Target: PNPL.19, from Nocardiopsis.

Target sequence: MNSTVITSFGYRHPGGIPTNADLVVDLRHRLYNPPEDPKVRAAMVAATGLEEHVRAYVLATDGADEVISEILAAMDTLRAQKGRPLRVAIGCQGGRHRSVVIAAEVASATGATVVHRDVTLPVIR

Starting nanobody, numbered sequentially along the chain: EVQLVESGGGLVQTGDSLRLSCAASGSTSGIYIMAWFRQAPGKQRELVARVFSTGTTAYADFAKVRFTISRDTAKQTVYLQMSSLRPEDTAVYYCAVLARTRRYWGQGTQVTVSS

A model of the two together, with the target as the first chain:
């Protein structure tokens, strides 16, 4: 059993960066791709990265595979250095979309446990 | 090292369907994206479709309606179901995988669509 834990979070939430993280990934300025149609954008805001259509939208965004590759490479380096399971924190502004989707992919690719800290919390304005 | 073997190409008529297969072998435990690309004569290689480790798929615009990518993780095999084929789909189709930071390519399989 892989005991590495990937936590998704939102920078806008008062809990801040998860404590004791070995690696903190900041997606606030990566994969930003709001839908242009206001109705689609509102529906996306109401949804979360746990839903397949949100997952597909985020992963179709330019740079998604590079972001995942970079995180996996950083994790390999840190795992080799520390010789133990990692605590990885992946954040976006709200912690409901980008960080949720990317954390799930990274966890799936590595066999790690994923925890979505803020995905069910209310949207913070 | 990952080895990729494509199959399922051939000569077909406009409107036909084909199913391409690509089996991955070797050090496959790190594969997290499997994809199909194609390259027509005189053109640059272009993405057709990707499937991620969670099973989520993404398609190039030209492929969204007529092509379906799928993955059998237990067999480490990726498929491309192509329907309503057109002469413009004539190309060598390449399987690709992304494992950690390295991309691996198959040798390609020719698809030729006649009028």
């Amino acid at each position: 059993m892989n005991s590495t834990v990937i936590t998704s979070f939102g920078y806008r939430h008062p809990g801040g960066i998860p404590t004791n993280a070995d690696l903190v990934v900041d997606l606030r300025h990566r994969l930003y791709n709001p839908p242009e149609d206001p109705k689609v954008r509102a529906a996306m805001v109401a949804a979360t990265g746990l839903e397949e259509h949100v997952r597909a939208y985020v992963l179709a965004t330019d740079g998604a595979d590079e972001v995942i590759s970079e995180i996996l490479a950083a994790m390999d380096t840190l795992r080799a250095q520390k010789g133990r399971p990692l605590r990885v924190a992946i954040g976006c502004q709200g912690g409901r979309h980008r960080s949720v989707v990317i954390a799930a992919e990274v966890a799936s690719a590595t066999g790690a446990t994923v925890v979505h800290r803020d995905v069910t919390l209310p949207v913070i304005r | 090292e990952v080895q990729l073997v494509e199959s399922g190409g051939g000569l077909v008529q406009t409107g036909d369907s084909l199913r391409l297969s690509c089996a991955a072998s070797g050090s496959t435990s790190g594969i997290y994206i499997m994809a199909w690309f194609r390259q027509a004569p005189g053109k640059q290689r272009e993405l057709v479709a990707r499937v991620f480790s969670t099973g989520t798929t993404a398609y190039a615009d030209f492929a969204k309606v007529r092509f379906t990518i799928s993955r059998d993780t237990a067999k480490q095999t990726v498929y491309l179901q192509m329907s309503s084929l057109r002469p413009e789909d004539t190309a060598v189709y390449y399987c690709a995988v992304l494992a950690r930071t390295r991309r691996y390519w198959g040798q390609g399989t020719q698809v030729t669509v006649s009028s």

All structures and binding outcomes described here were computed rather than measured.

## Candidate 1

A58N with R100K — predicted call: better. Binder Ala58 had made no steady contact, while Asn58 grazed target Leu59 and Ala60. In CDR3, Lys100 kept arginine's salt bridge to target Asp76, and added packing against Leu72 and Asp76 and a backbone hydrogen bond to Ser69. These gains may have outweighed losses elsewhere, including binder Arg103's salt bridge to target Asp65. Both substitutions were carried forward.

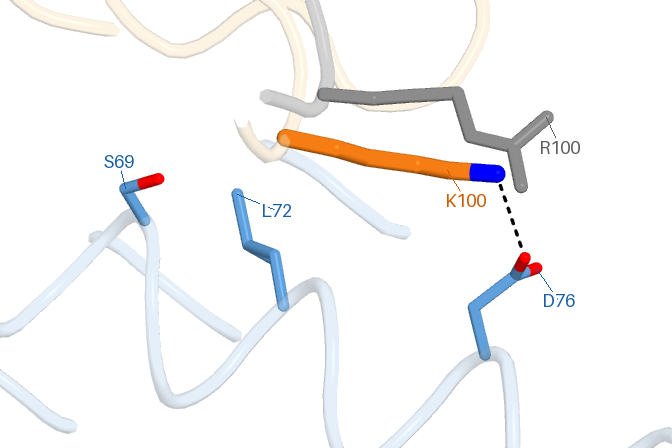
R100K beside target Ser69, Leu72 and Asp76, with the old side chain gray, the new one orange and target residues blue. The close-ups each come from a single predicted structure, whose polar contacts are dashed; the text counts only contacts that most of the models share.

## Candidate 2

Assessed T54W with T56W; the binder was predicted to fall far short of the running best. These CDR2 threonines had hydrogen-bonded to target Glu105 and Glu52, respectively. No reliable pose emerged, perhaps because bulky rings could not replace such close polar contacts.

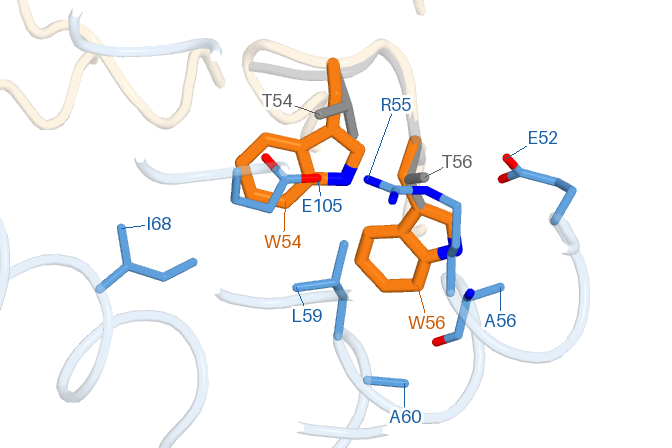
T54W and T56W overlaid on the earlier pose, near target Glu52, Arg55, Leu59 and Glu105.

## Candidate 3

For the binder carrying Y32F and F52W, predicted association was favored over the running best. In CDR1, Phe32 gave up tyrosine's hydrogen bond to the target Asp65 backbone but still lay against Asp65, Ile68, Ser69 and Leu72. In CDR2, Trp52 kept contact with target Leu59 and Glu105, lost Ile68, and hydrogen-bonded to Asp65, which phenylalanine's ring cannot do. Both substitutions were kept, their separate contributions unresolved.

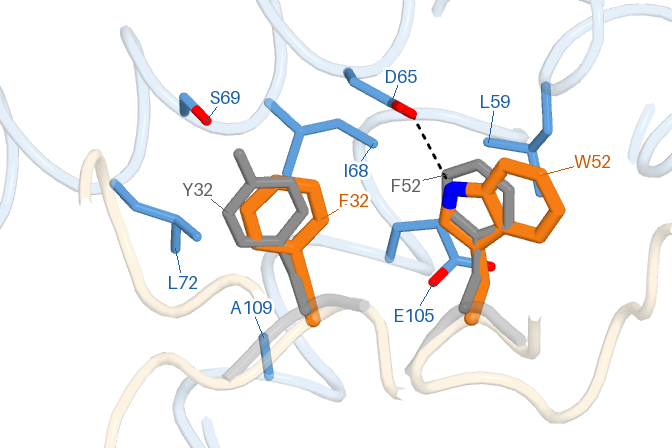
Y32F and F52W among target Leu59, Asp65, Ile68, Leu72 and Glu105.

## Candidate 4

S53D with K100W — predicted call: far worse. Binder Ser53 had hydrogen-bonded to target Glu105 and Ser108, and binder Lys100 had paired with target Asp76. The variant could not be placed confidently; an acid near Glu105 and the removal of lysine's charge were both plausible causes.

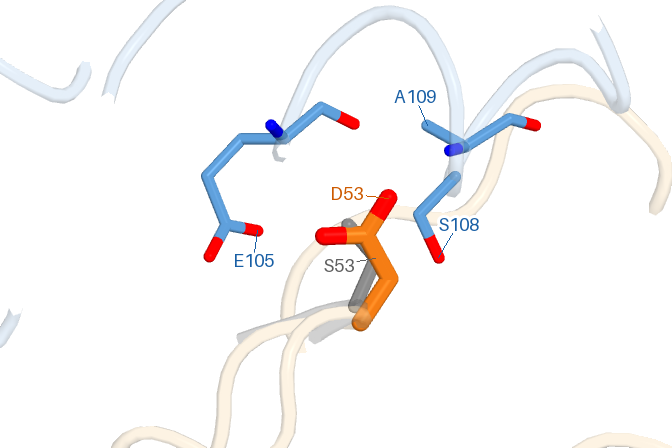
S53D overlaid on the earlier pose, beside target Glu105, Ser108 and Ala109.

## Candidate 5

Assessed G30D with I31L in CDR1; the modelled binder greatly underperformed the running best. Gly30's backbone hydrogen bond to target Ala109 gave way to glancing contacts, while binder Leu31, like isoleucine, only brushed Ala109. Binder Thr54 also lost its backbone bond to target Glu105. The loop may have depended on glycine's flexibility.

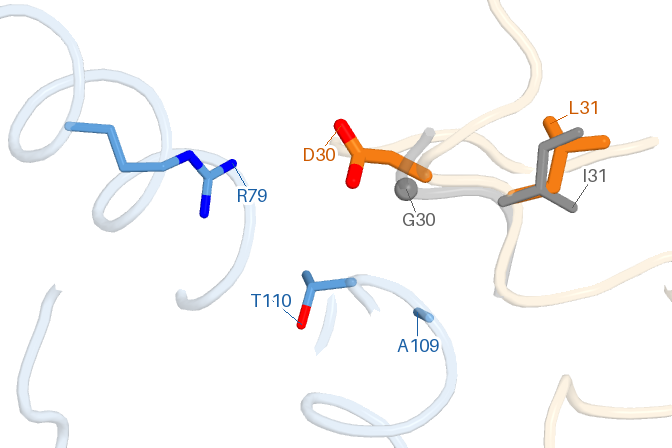
G30D and I31L near target Arg79, Ala109 and Thr110.

## Candidate 6

With I31P and S53N, computed association was disfavored relative to the running best. Binder Pro31 made no steady contact, and Asn53 stayed against target Ser108 and Ala109 but lacked serine's hydrogen bonds to Glu105. That loss may have mattered, as may the loss of binder Gly30's bond to target Ala109.

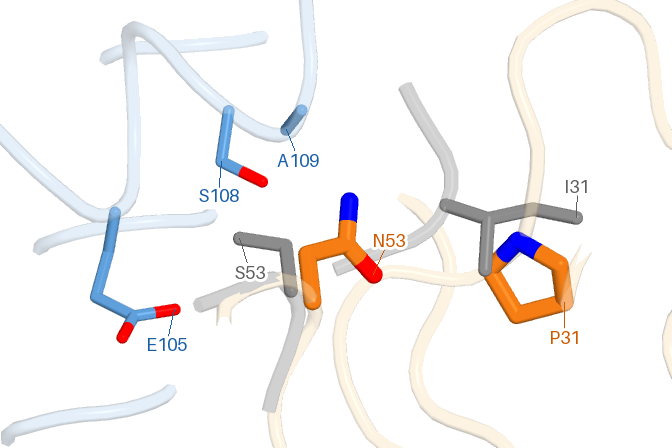
S53N and I31P near target Glu105, Ser108 and Ala109.

## Candidate 7

T56M with K100P — predicted call: far worse, with no dependable pose. Methionine lacked the hydroxyl of binder Thr56, which had bonded to target Glu52 and Arg55. Proline removed the charge facing target Asp76 and may have distorted CDR3.

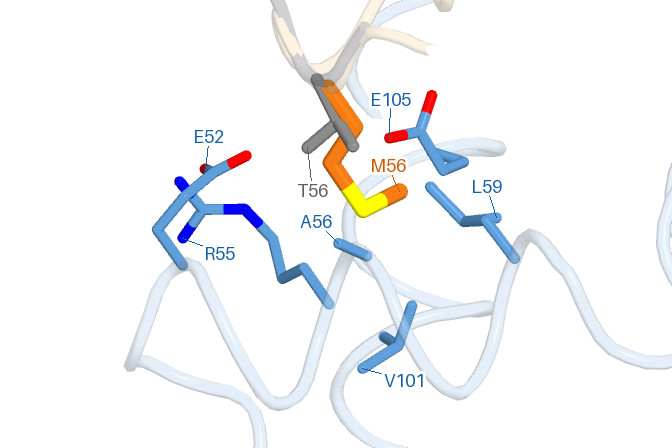
T56M overlaid on the earlier pose, near target Glu52, Arg55, Ala56 and Leu59.

## Candidate 8

Assessed F32Y with T54S; the binder trailed the running best by a wide predicted margin. Binder Phe32 had rested against target Ile68 and Leu72, and binder Thr54 against target Ala104 and Glu105. No confident placement emerged, and the old contacts did not explain so large a drop from such conservative substitutions.

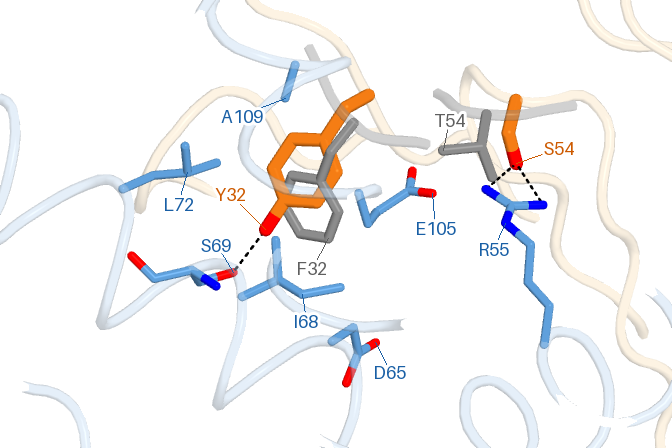
F32Y and T54S with target Arg55, Asp65, Ile68, Leu72 and Glu105.

## Candidate 9

For the binder carrying T54R and T56G, predicted association was strongly disfavored relative to the running best. The pose was uncertain. Both CDR2 hydroxyls were gone, which probably disrupted the hydrogen bonding to target Glu52, Arg55 and Glu105.

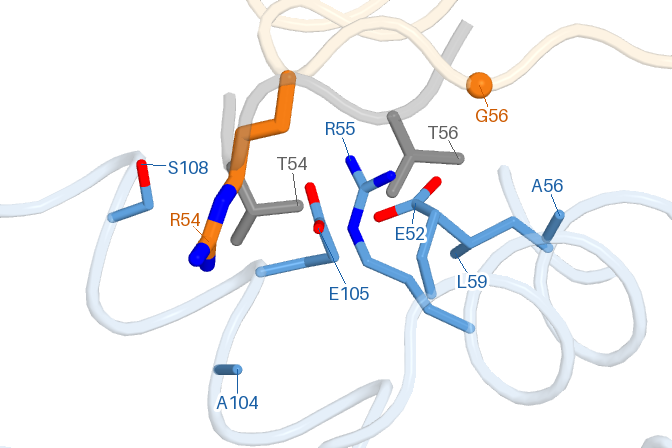
T54R and T56G near target Glu52, Arg55, Leu59 and Glu105.

## Candidate 10

S53R with T56S — computed call: far worse, without a trustworthy pose. Arginine may have fitted poorly where binder Ser53 met target Glu105 and Ser108. Binder Ser56 kept a hydroxyl but lacked the methyl that probably helped threonine sit against target Ala56 and Leu59.

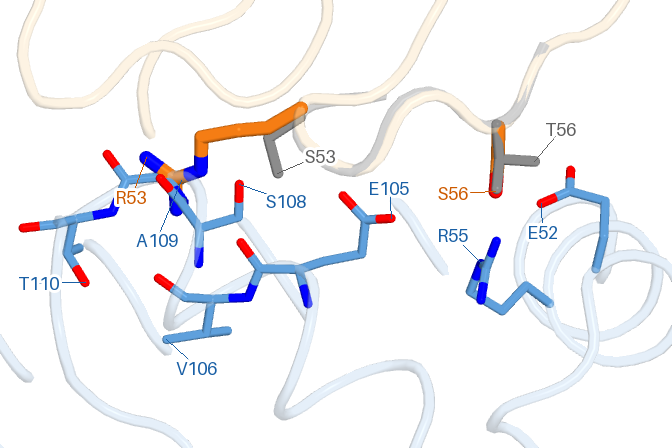
T56S and S53R overlaid on the earlier pose, near target Glu52, Arg55, Glu105 and Ser108.

## Candidate 11

Assessed R50K with T56L; the modelled binder performed far below the running best. In CDR2, Lys50 preserved the salt bridge to target Asp65. Binder Leu56 touched target Glu52 and Arg55 without threonine's hydrogen bonds, and no longer lay against Ala56 and Leu59. A nonpolar group against charged partners was the likelier liability, though it was not tested alone.

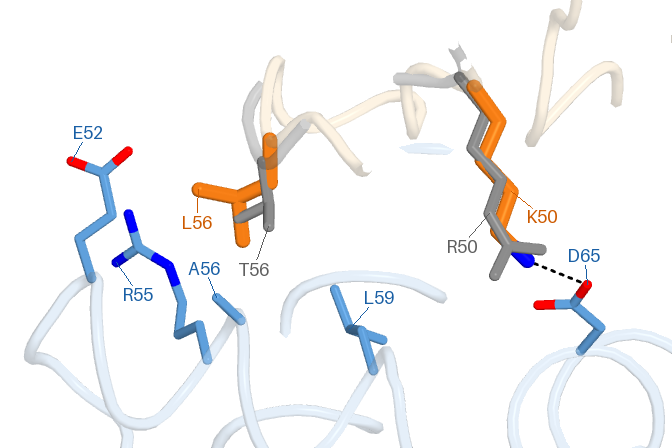
T56L and R50K with target Glu52, Arg55, Leu59 and Asp65.

## Candidate 12

With I31P and T54A, modelled association was heavily disfavored relative to the running best. Binder Ala54 kept the backbone bond to target Glu105 but lost threonine's side-chain bond and its packing against Ala104 and Glu105. This suggested a role for the hydroxyl, although binder Pro31, which lost a faint contact with target Ala109, may also have hurt.

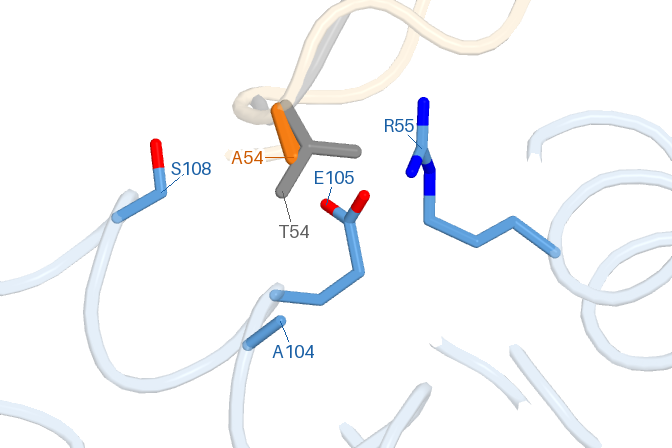
T54A beside target Arg55, Ala104, Glu105 and Ser108.

## Candidate 13

R50W with L98I — predicted call: far worse. Binder Arg50 had paired with target Asp65, whereas Leu98 in CDR3 had only skimmed target Ser69. No pose was convincing; a rigid, uncharged ring may have been hard to accommodate in arginine's place.

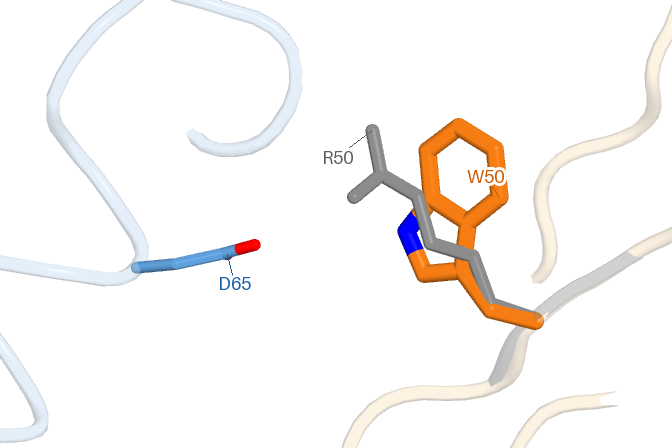
R50W overlaid on the earlier pose, beside target Asp65.

## Candidate 14

Assessed G30L with T56E; the binder was predicted to underperform the running best severely, and its placement was unresolved. Leucine may have disturbed the backbone bond from binder Gly30 to target Ala109, while glutamate put a negative charge where binder Thr56 had bonded to target Glu52.

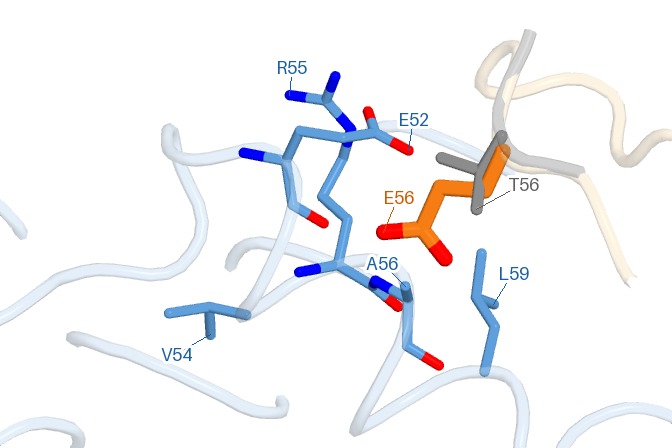
T56E overlaid on the earlier pose, near target Glu52, Arg55, Ala56 and Leu59.

## Candidate 15

For the binder carrying F32L and T56L, computed association was much less favorable than for the running best. No reliable pose was found. The leucines removed an aromatic face from target Ile68 and Leu72 and a hydrogen-bonding partner from Glu52 and Arg55; either could have contributed.

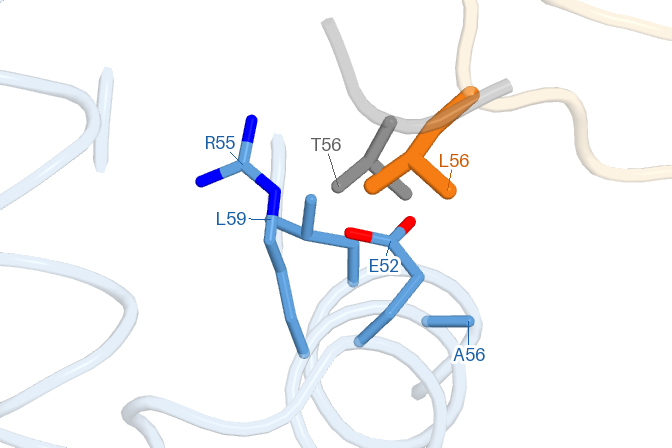
T56L beside target Glu52, Arg55, Ala56 and Leu59.

## Candidate 16

S53H with T54S — predicted call: better. Binder His53 gave up serine's side-chain bonds to target Glu105 and bonded through its ring to Ser108, keeping its own backbone bond to Glu105. Binder Ser54 lost threonine's packing but stayed bonded to target Glu105 and also reached Arg55.

Nearby, binder Arg50 traded its salt bridge with target Asp65 for a bond to the Leu59 backbone, and binder Trp52 gained packing against target Ala64 and Asp65. The rearranged CDR2 contacts apparently outweighed losses that included binder Gly30's bond to target Ala109. Both substitutions were carried forward.

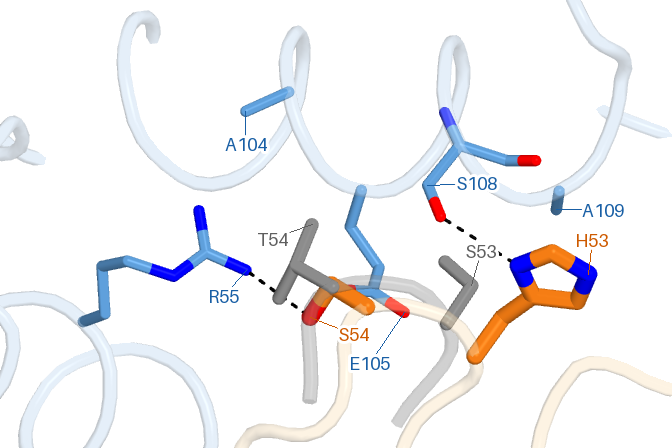
S53H and T54S with target Arg55, Glu105, Ser108 and Ala109.

## Candidate 17

Assessed F32D with W52Y; the modelled binder fell far behind the running best and had no dependable pose. Aspartate put a charge where binder Phe32 had covered target Ile68 and Leu72. Tyrosine offered less surface than binder Trp52, which had spanned target Leu59, Ala64 and Ile68. Poorer hydrophobic packing was a plausible cause.

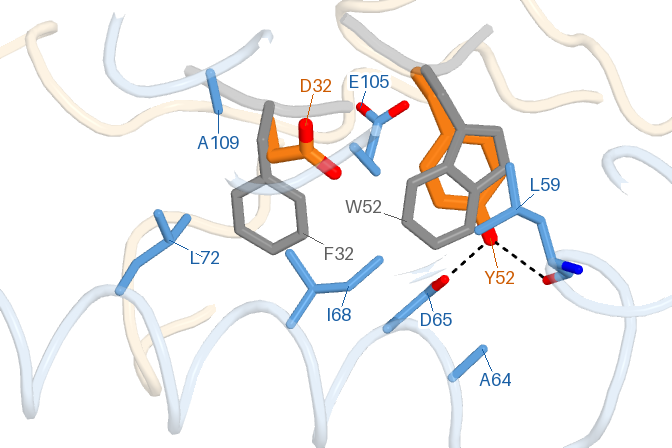
W52Y and F32D among target Leu59, Ala64, Asp65, Ile68 and Leu72.

## Candidate 18

With F32Y and S54D, predicted association was strongly disfavored relative to the running best. The binder could not be placed reliably. Its Asp54 may have repelled target Glu105, previously serine's partner, while its Tyr32 added a polar group near target Ile68 and Leu72.

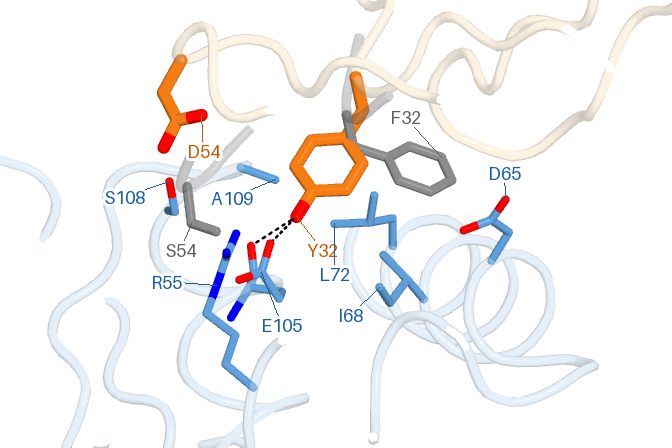
F32Y and S54D with target Arg55, Ile68, Leu72 and Glu105.

## What the predictions favor

Candidate 16 was the overall best, with far better predicted binding than the start and a confidently modelled interface. It carried Y32F, F52W, S53H, T54S, A58N and R100K.

Final sequence: EVQLVESGGGLVQTGDSLRLSCAASGSTSGIFIMAWFRQAPGKQRELVARVWHSGTTNYADFAKVRFTISRDTAKQTVYLQMSSLRPEDTAVYYCAVLAKTRRYWGQGTQVTVSS

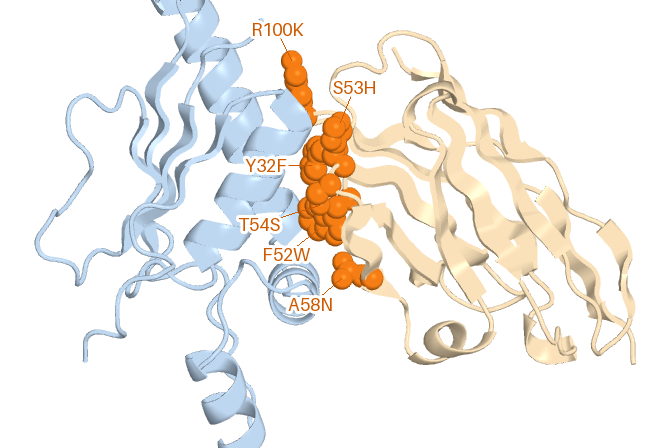
The final complex, with the target pale blue, the binder pale orange and side chains that differ from the start as orange spheres.

On this helical target surface, the predictions favored aromatic packing: binder Phe32 against target Ile68 and Leu72, and binder Trp52 across target Leu59, Ala64 and Ile68. They also favored hydrogen bonding from CDR2, with histidine at 53 for target Ser108, a small hydroxyl side chain at 54 for target Glu105 and Arg55, and threonine at 56 for target Glu52 and Arg55. Binder Arg50 and Asn58 bonded to the target backbone, while positively charged Lys100 and Arg103 in CDR3 paired with target Asp76 and Asp65, respectively.

Predicted binding suffered in every candidate that replaced binder Gly30, Phe32, Arg50 or Thr56, put an acid at 53 or 54, removed the hydroxyl at 54, or removed the charge at 100. Those are the changes to avoid, with the caution that substitutions always came in pairs, so each single-position preference remains an inference.